The target was the small subunit of carbon-monoxide dehydrogenase from the archaeal group Thermoprotei, or possibly one domain of that subunit.

Target sequence: MRTSFKLNGSQVHVEVEDNETLLETLRERLETPSPKGACTQGVCGLCTVLINGQPIKSCLVLTGELEGDEVITLEGLERDELMKVIKESFVSNNGFQCGFCTSAFLLRSYSLLRNVRPKNRDEIRAGLAGVLCRCTGYKSIVDSVEEAASKVKGDNE

Starting design, a 63-residue minibinder: PRELRRRRRILLIFLRKNLEMEARLEREYEEGKISEEQYEDEERQMRWLINRIRRAIREVEAQ

Here is the predicted structure of the unmutated complex.
Amino acid sequence: MRTSFKLNGSQVHVEVEDNETLLETLRERLETPSPKGACTQGVCGLCTVLINGQPIKSCLVLTGELEGDEVITLEGLERDELMKVIKESFVSNNGFQCGFCTSAFLLRSYSLLRNVRPKNRDEIRAGLAGVLCRCTGYKSIVDSVEEAASKVKGDNE
Amino acid sequence: PRELRRRRRILLIFLRKNLEMEARLEREYEEGKISEEQYEDEERQMRWLINRIRRAIREVEAQ
């Protein structure tokens, strides 16, 4: 089946199998490898992308049903100023342990800080929920997001 | 019509998959295995997916 959606700011047109997931389309057709597939059942969260600004597990999304949506992956935020701040804070706090979980945590952090100014660490933990990773300590990731939040320029606040 | 019936079948399979994931999430919350904040965040994302699939089924059925 044919569909079109916006990927990282560019309109894409794809012909996909009618049971094809967004994770499969991104990795296998659109040269967008940052979302990872481990469980493919929505448990691990490593396939997380942003759809219309929200963190969504791409292995649970049928590509053919994405008519007119906007999909953002880590590749699409390479020059984004907020993502730059987030990545710098992850480096400073040892938030990067292996590359497999990195995309999911960075995108959830981006969505959290773009939409909400967390008041405390519990709000940070809630925004990072849904990613299961054995190689990274959640404390280091929470510290990283907390530092990034302190650097975000706030209008009217 | 054959294409629409196949599409409807695939949508129902994915609806069931997502509903089973939501039920698993509810059980984990009821058993105290995940925090209320984690449950609410994941539930919101699951509802978005489920509502999209239900809308797509209604659109297929209207044709």

The site on the target centred on a largely hydrophobic patch formed by I51, P55, I56, L60, V61 and L62. Around it lay the acidic D18, E65 and D69, and the basic K57 and R108. The binder addressed this surface with two helices, the first running past the target's D18 and L62, the second reaching from near its A126 across I56 to D69. All structures and outcomes here were computed, and none was tested experimentally.

The variant with F to N at position 14 and W to V at position 48 looked, in prediction, like a much worse binder than the starting design. On the first helix, F14 had covered the target's T21, L60 and L62, whereas asparagine kept only L62. On the second, W48 had lain against the target's I51 and I56, and valine merely grazed I56. Stripping away aromatic surface probably left the hydrophobic patch poorly covered, though the loss could not be divided between the edits.

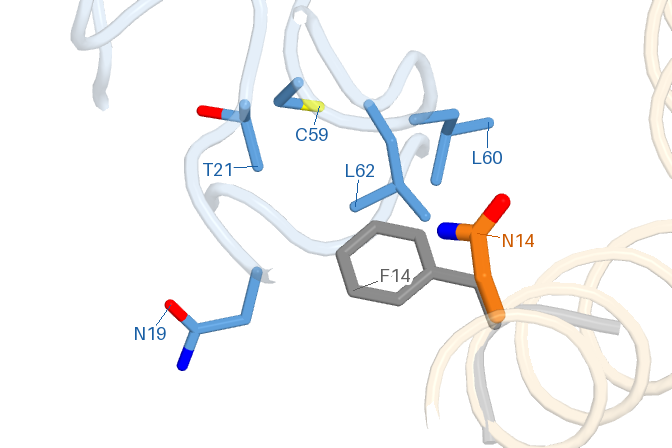
F to N at position 14 near target T21, L60 and L62, with the old side chain gray, the new one orange and target residues blue. Each close-up shows one of several predicted models, with close polar atoms joined by dashes; the text goes by what most predictions agree on, which may be fewer bonds.

Introducing R to N at position 6, E to D at position 42 and Q to W at position 45 sharply lowered predicted affinity. The binder could no longer be placed reliably, so only the old contacts could be read. R6 had formed a salt bridge with the target's D18, E42 had paired with its K57 and R108, and Q45 had hydrogen-bonded to its R108. The edits put all these polar links at risk together.

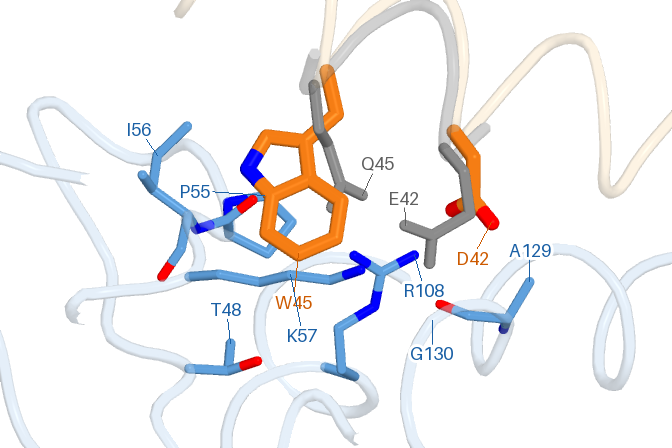
Q to W at position 45 and E to D at position 42, near target P55, K57 and R108.

As a result of Q to W at position 45 alone, predicted affinity was lost. Glutamine had rested against the target's P55 while bonding to R108, but tryptophan only brushed the target's Q54 and I56. A bulky ring seemed a poor substitute for a flexible amide here. The milder drop suggested that the edits at positions 6 and 42 had, between them, added harm in the previous variant.

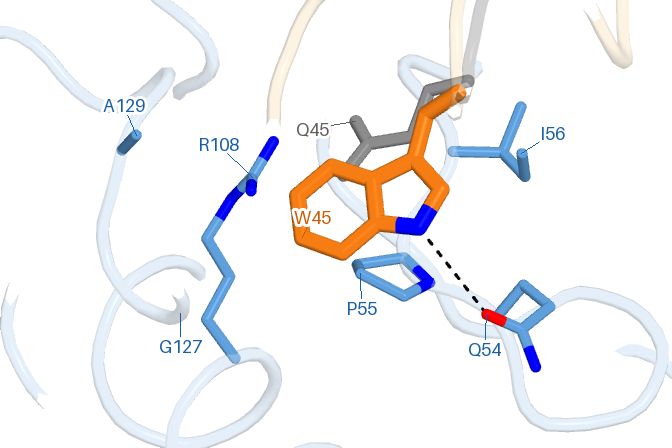
Q to W at position 45, near target Q54, P55, I56 and R108.

For K to M at position 17, predicted affinity was compromised. This first-helix lysine had only skimmed the target's T40, Q41, C59 and L60, and methionine just skimmed T40 and L60. Such faint contacts did not explain the decline, although the lost positive charge may have mattered.

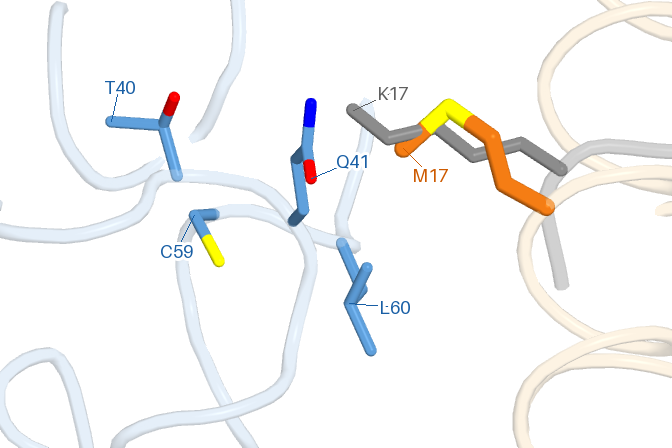
K to M at position 17, near target T40, Q41, C59 and L60.

The variant with I to F at position 10 and E to D at position 42 was predicted to bind far worse, and no dependable complex emerged. I10 had fitted against the target's D18, N19 and L62, where a rigid ring might have been hard to accommodate. Aspartate kept the charge of E42 but shortened its reach toward the target's K57 and R108. Either edit could have been responsible.

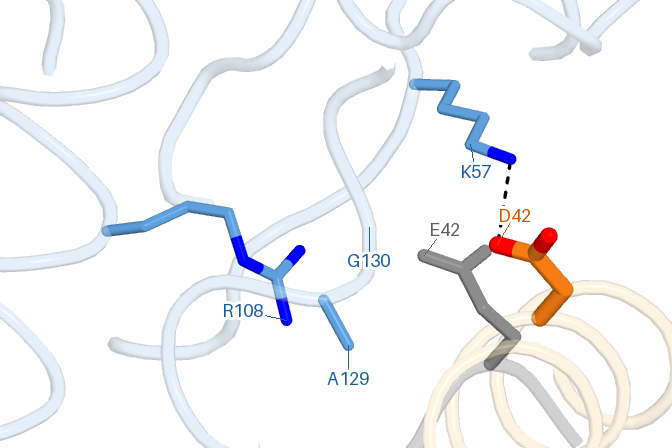
E to D at position 42, near target K57, R108 and G130.

Introducing F to W at position 14 raised predicted affinity, and this variant became the working design. Tryptophan held on to the target's T21 and L62, while the contact with L60 passed to the binder's M21. On the second helix, R44 gained a hydrogen bond to the backbone of the target's P55, despite coming close to the like-charged R108. Some first-helix contacts disappeared, including that of I10 with the target's L62. The larger ring appeared to reseat the binder a little, so the benefit may have been spread across the interface.

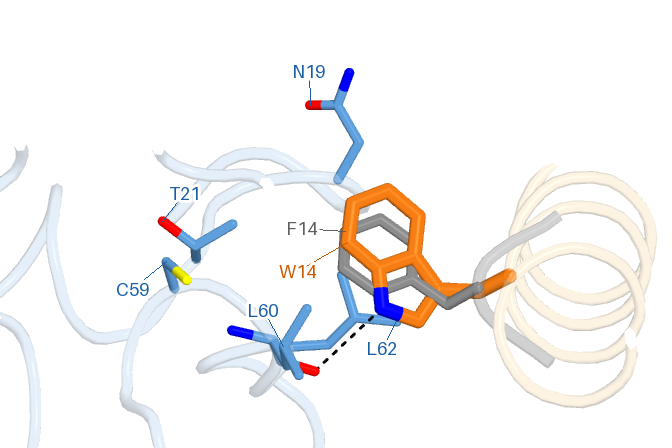
F to W at position 14, near target T21, L60 and L62.

With E to R at position 37, E to D at position 42 and R to H at position 52, much of the predicted affinity was lost, along with any reliable placement. E37 had touched the target's A126, and E42 had paired with its K57. R52 had bonded to the backbone of the target's E65 and formed a salt bridge with D69. Histidine, shorter and mostly neutral, was unlikely to do both jobs, but its effect was not isolated.

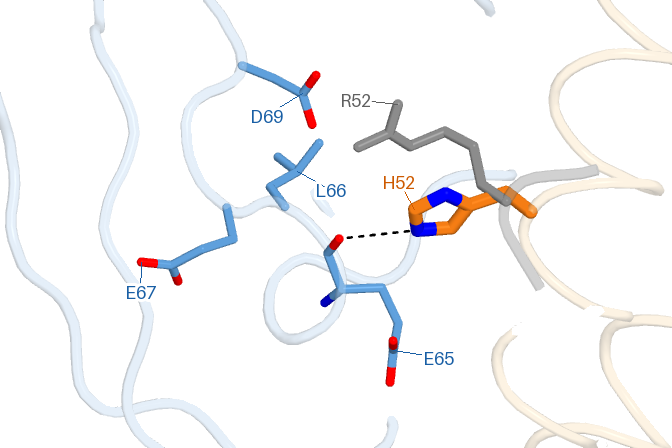
R to H at position 52, near target E65 and D69.

For I to Y at position 10, Q to E at position 38 and L to M at position 49, predicted affinity was severely compromised. The binder's position became uncertain. Previously, I10 had met the target's D18 and N19, Q38 had grazed its A129, and L49 had nestled against its L60 and V61. An aromatic at position 10 had again accompanied a large loss, though again alongside other edits.

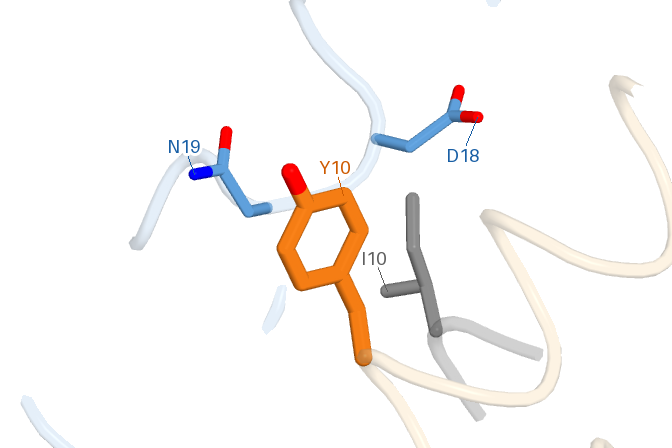
I to Y at position 10, near target D18 and N19.

The variant with only Q to E at position 45 looked like a far worse binder in prediction, with no trustworthy arrangement on the target. In the working design, Q45 lay against the target's I56 and K57 and hydrogen-bonded to the K57 backbone. Glutamate has nearly the same shape, but cannot donate a hydrogen bond and is costly to bury. Although the target's K57 and R108 were nearby, this position seemed to need a neutral amide more than an opposite charge.

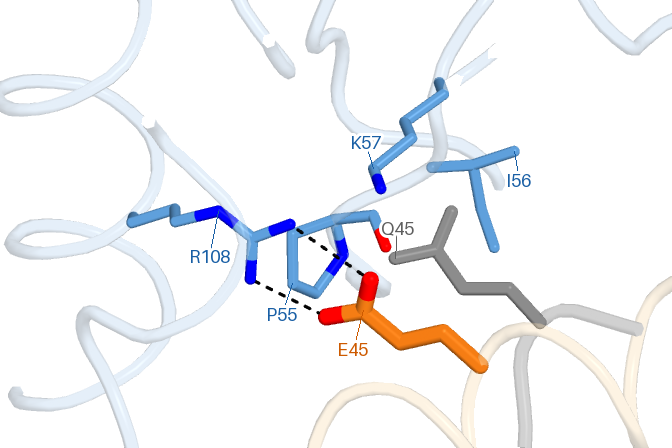
Q to E at position 45, near target I56, K57 and R108.

Introducing R to M at position 52 greatly lowered predicted affinity. Methionine still leaned on the target's E65, but offered neither the backbone hydrogen bond nor the salt bridge with D69. New contacts from the binder's Q45 and A56 did not compensate. Since methionine preserves much of arginine's length, the charged, hydrogen-bonding tip was probably what this acidic edge required.

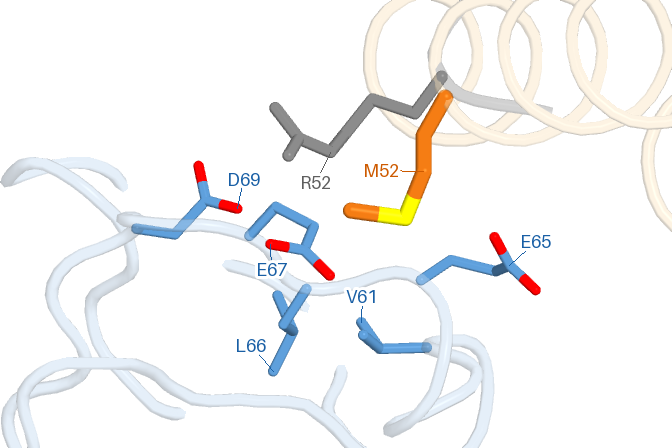
R to M at position 52, near target E65 and D69.

As a result of R to E at position 44, predicted affinity fell steeply. Reversing the charge removed a possible repulsion with the target's R108, but it also removed the hydrogen bond to the P55 backbone, and glutamate hardly reached the target's Q54. Contacts shifted elsewhere too, with the binder's M21 leaving the target's L60. The backbone bond was apparently worth more than relief from the neighbouring charge.

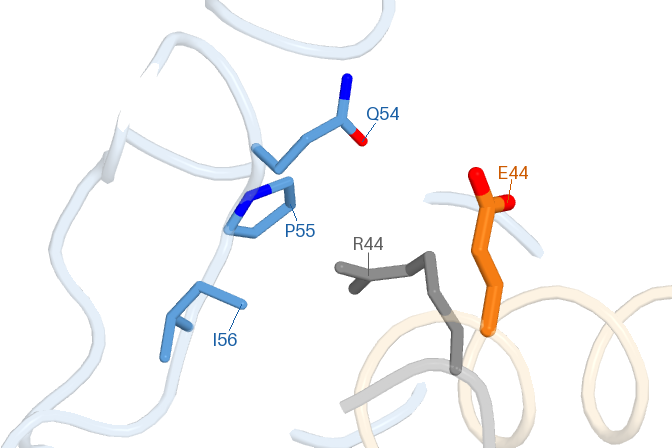
R to E at position 44, near target Q54 and P55.

For E to S at position 37 with R to W at position 44, the prediction was compromised affinity. Serine preserved the contact with the target's A126. Tryptophan settled against the target's Q54 and I56, but made no bond to the P55 backbone. This fitted the idea that added surface could not replace that bond, although the serine may have contributed.

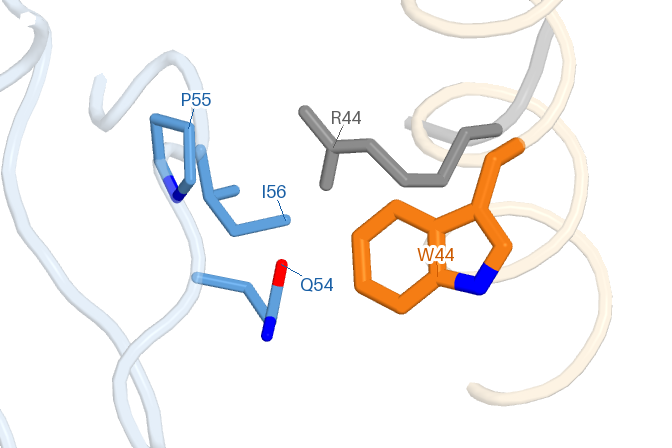
R to W at position 44, near target Q54, P55 and I56.

The variant with L to E at position 11, D to K at position 41 and Q to E at position 45 was modelled as a much poorer binder and could not be positioned with confidence. L11 had rested on the target's E65, and D41 had paired with its R108, so both edits risked setting like charges together. Glutamate at position 45 had already been very damaging alone, which left the cost of the other two unknown.

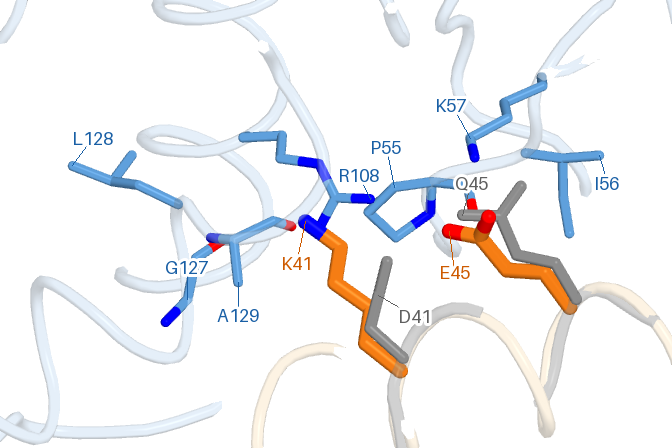
Q to E at position 45 and D to K at position 41, laid onto the earlier design's pose near target K57 and R108.

Introducing R to W at position 7, Q to R at position 38 and I to T at position 53 raised predicted affinity, and all three were carried forward. R7 had touched the target's M1 and formed a salt bridge with E65. Tryptophan gave up that bridge but spread across the target's M1, D18, L62, G64 and E65. At position 38, a glancing contact with the target's A129 became firmer contact with A129 and L132. Where I53 had made no steady contact, threonine hydrogen-bonded to the target's E65 through both side chain and backbone. Each edit plausibly helped, but none was tested alone.

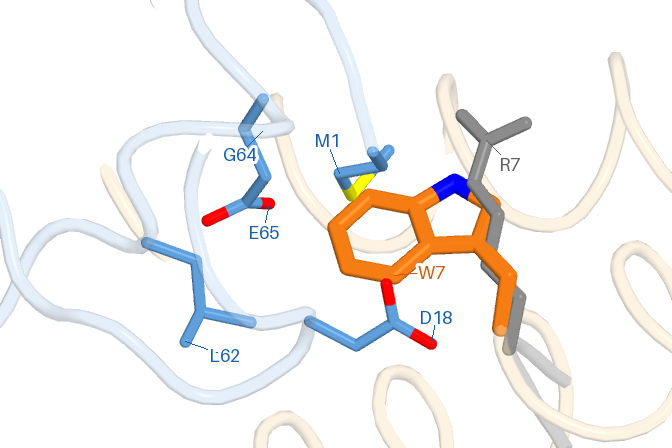
R to W at position 7, near target M1, D18, L62, G64 and E65.

As a result of W to Y at position 7 and Q to E at position 45, a great deal of predicted affinity was lost, and the complex became ill-defined. Tyrosine might have covered less of the surface around the target's M1 and L62. However, losing the amide that bonded to the target's K57 backbone could have accounted for the whole result, so little was learned about tyrosine.

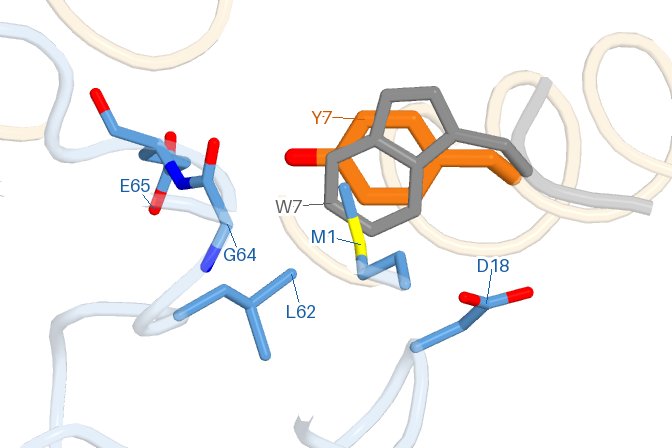
W to Y at position 7, near target M1, L62 and E65.

For E to R at position 42 with Q to E at position 45, predicted affinity was badly compromised, and no settled binding mode appeared. Arginine replaced the acid that had paired with the target's K57, probably inviting repulsion. Once more, the damaging glutamate at position 45 prevented a separate verdict on the accompanying edit.

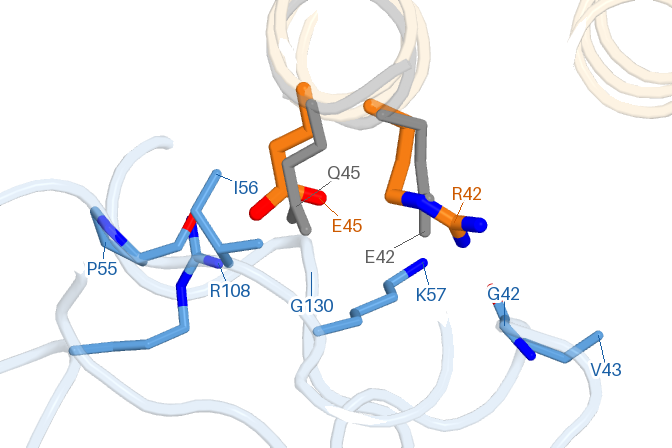
Q to E at position 45 and E to R at position 42, laid onto the earlier design's pose near target K57 and R108.

The variant with M to I at position 21, L to K at position 49 and R to F at position 52 looked like a far weaker predicted binder. It also sat differently on the target. M21 and L49 had both covered the target's L60, but isoleucine now only grazed its Q41 and lysine lay against its T40. Phenylalanine, unable to bridge to the target's D69, ended up by its L23, R27, G37 and T40. Disturbing the hydrophobic centre and the acidic edge together probably undid the original fit.

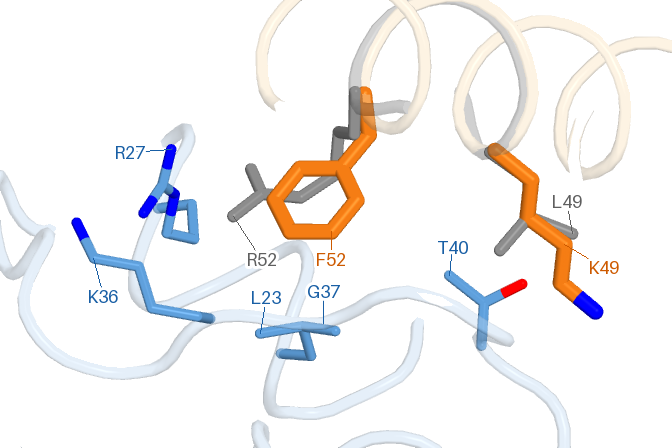
R to F at position 52 and L to K at position 49, with the old binder laid onto the new pose near target L23, R27 and T40.

Introducing E to N at position 42 and A to V at position 56 increased predicted affinity, and the pair entered the working design. Asparagine exchanged the salt bridge with the target's K57 for a hydrogen bond, while valine made solid contact with the target's E65, which alanine had scarcely reached. The binder's L49 lost the target's V61, and T53 lost its backbone bond to E65. Neither edit could be credited alone, but position 42 evidently did not need a charge. Asparagine is about as long as aspartate, so shortness alone was also an unlikely explanation for the earlier losses involving this position.

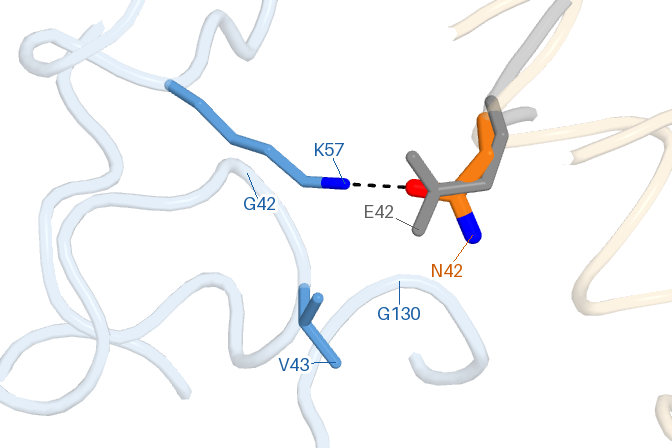
E to N at position 42, near target K57 and G130.

With M to T at position 21 and Q to W at position 45, predicted affinity dropped heavily, and the binder found no reliable seat. The short, polar threonine was unlikely to reach the target's L60 as methionine had. Tryptophan displaced the amide bonded to the target's K57 backbone, at a position where it had already done harm in the starting design.

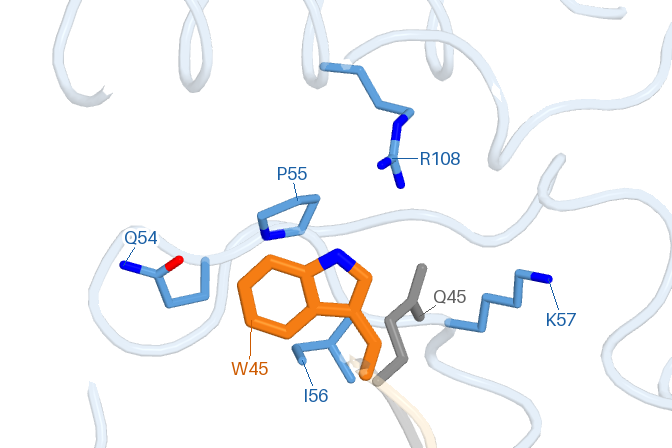
Q to W at position 45, near target P55, I56 and K57.

The best design overall was therefore the one carrying W7, W14, R38, N42, T53 and V56. It was predicted to bind far better than the starting design, with a confidently modelled interface in which W14 also hydrogen-bonded to the backbone of the target's L60.

Final sequence: PRELRRWRRILLIWLRKNLEMEARLEREYEEGKISEERYEDNERQMRWLINRTRRVIREVEAQ

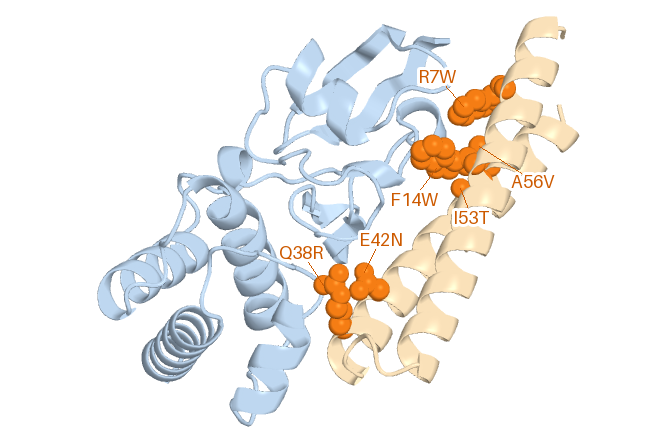
The final complex, with the target pale blue, the binder pale orange and side chains that differ from the start as orange spheres.

Against this target, the predictions favored broad hydrophobic cover held in place by well-aimed polar groups. On the binder's first helix, that meant tryptophan at position 14, over the target's T21, L60 and L62, and probably at position 7. The binder's M21, W48 and L49 completed the cover of the target's I51, I56 and L60, though they were only ever changed in combination. On the second helix, the clearest preferences were glutamine at position 45 for the target's K57 backbone, arginine at position 44 for its P55 backbone, and arginine at position 52 for its E65 backbone and D69. The binder's K17 was also worth keeping, for unclear reasons. Support was less direct for an acid at position 41 facing the target's R108, arginine at 38, asparagine at 42, and threonine at 53 and valine at 56 beside the target's E65.

The predictions disfavored glutamate or tryptophan at position 45, and trading either R44 or R52 for a side chain that gave up its backbone bond. More tentatively, they argued against aromatics at position 10, aspartate at position 42, and smaller or polar side chains over the hydrophobic patch. Around the target's R108, keeping an existing hydrogen bond appeared to count for more than adding an opposite charge.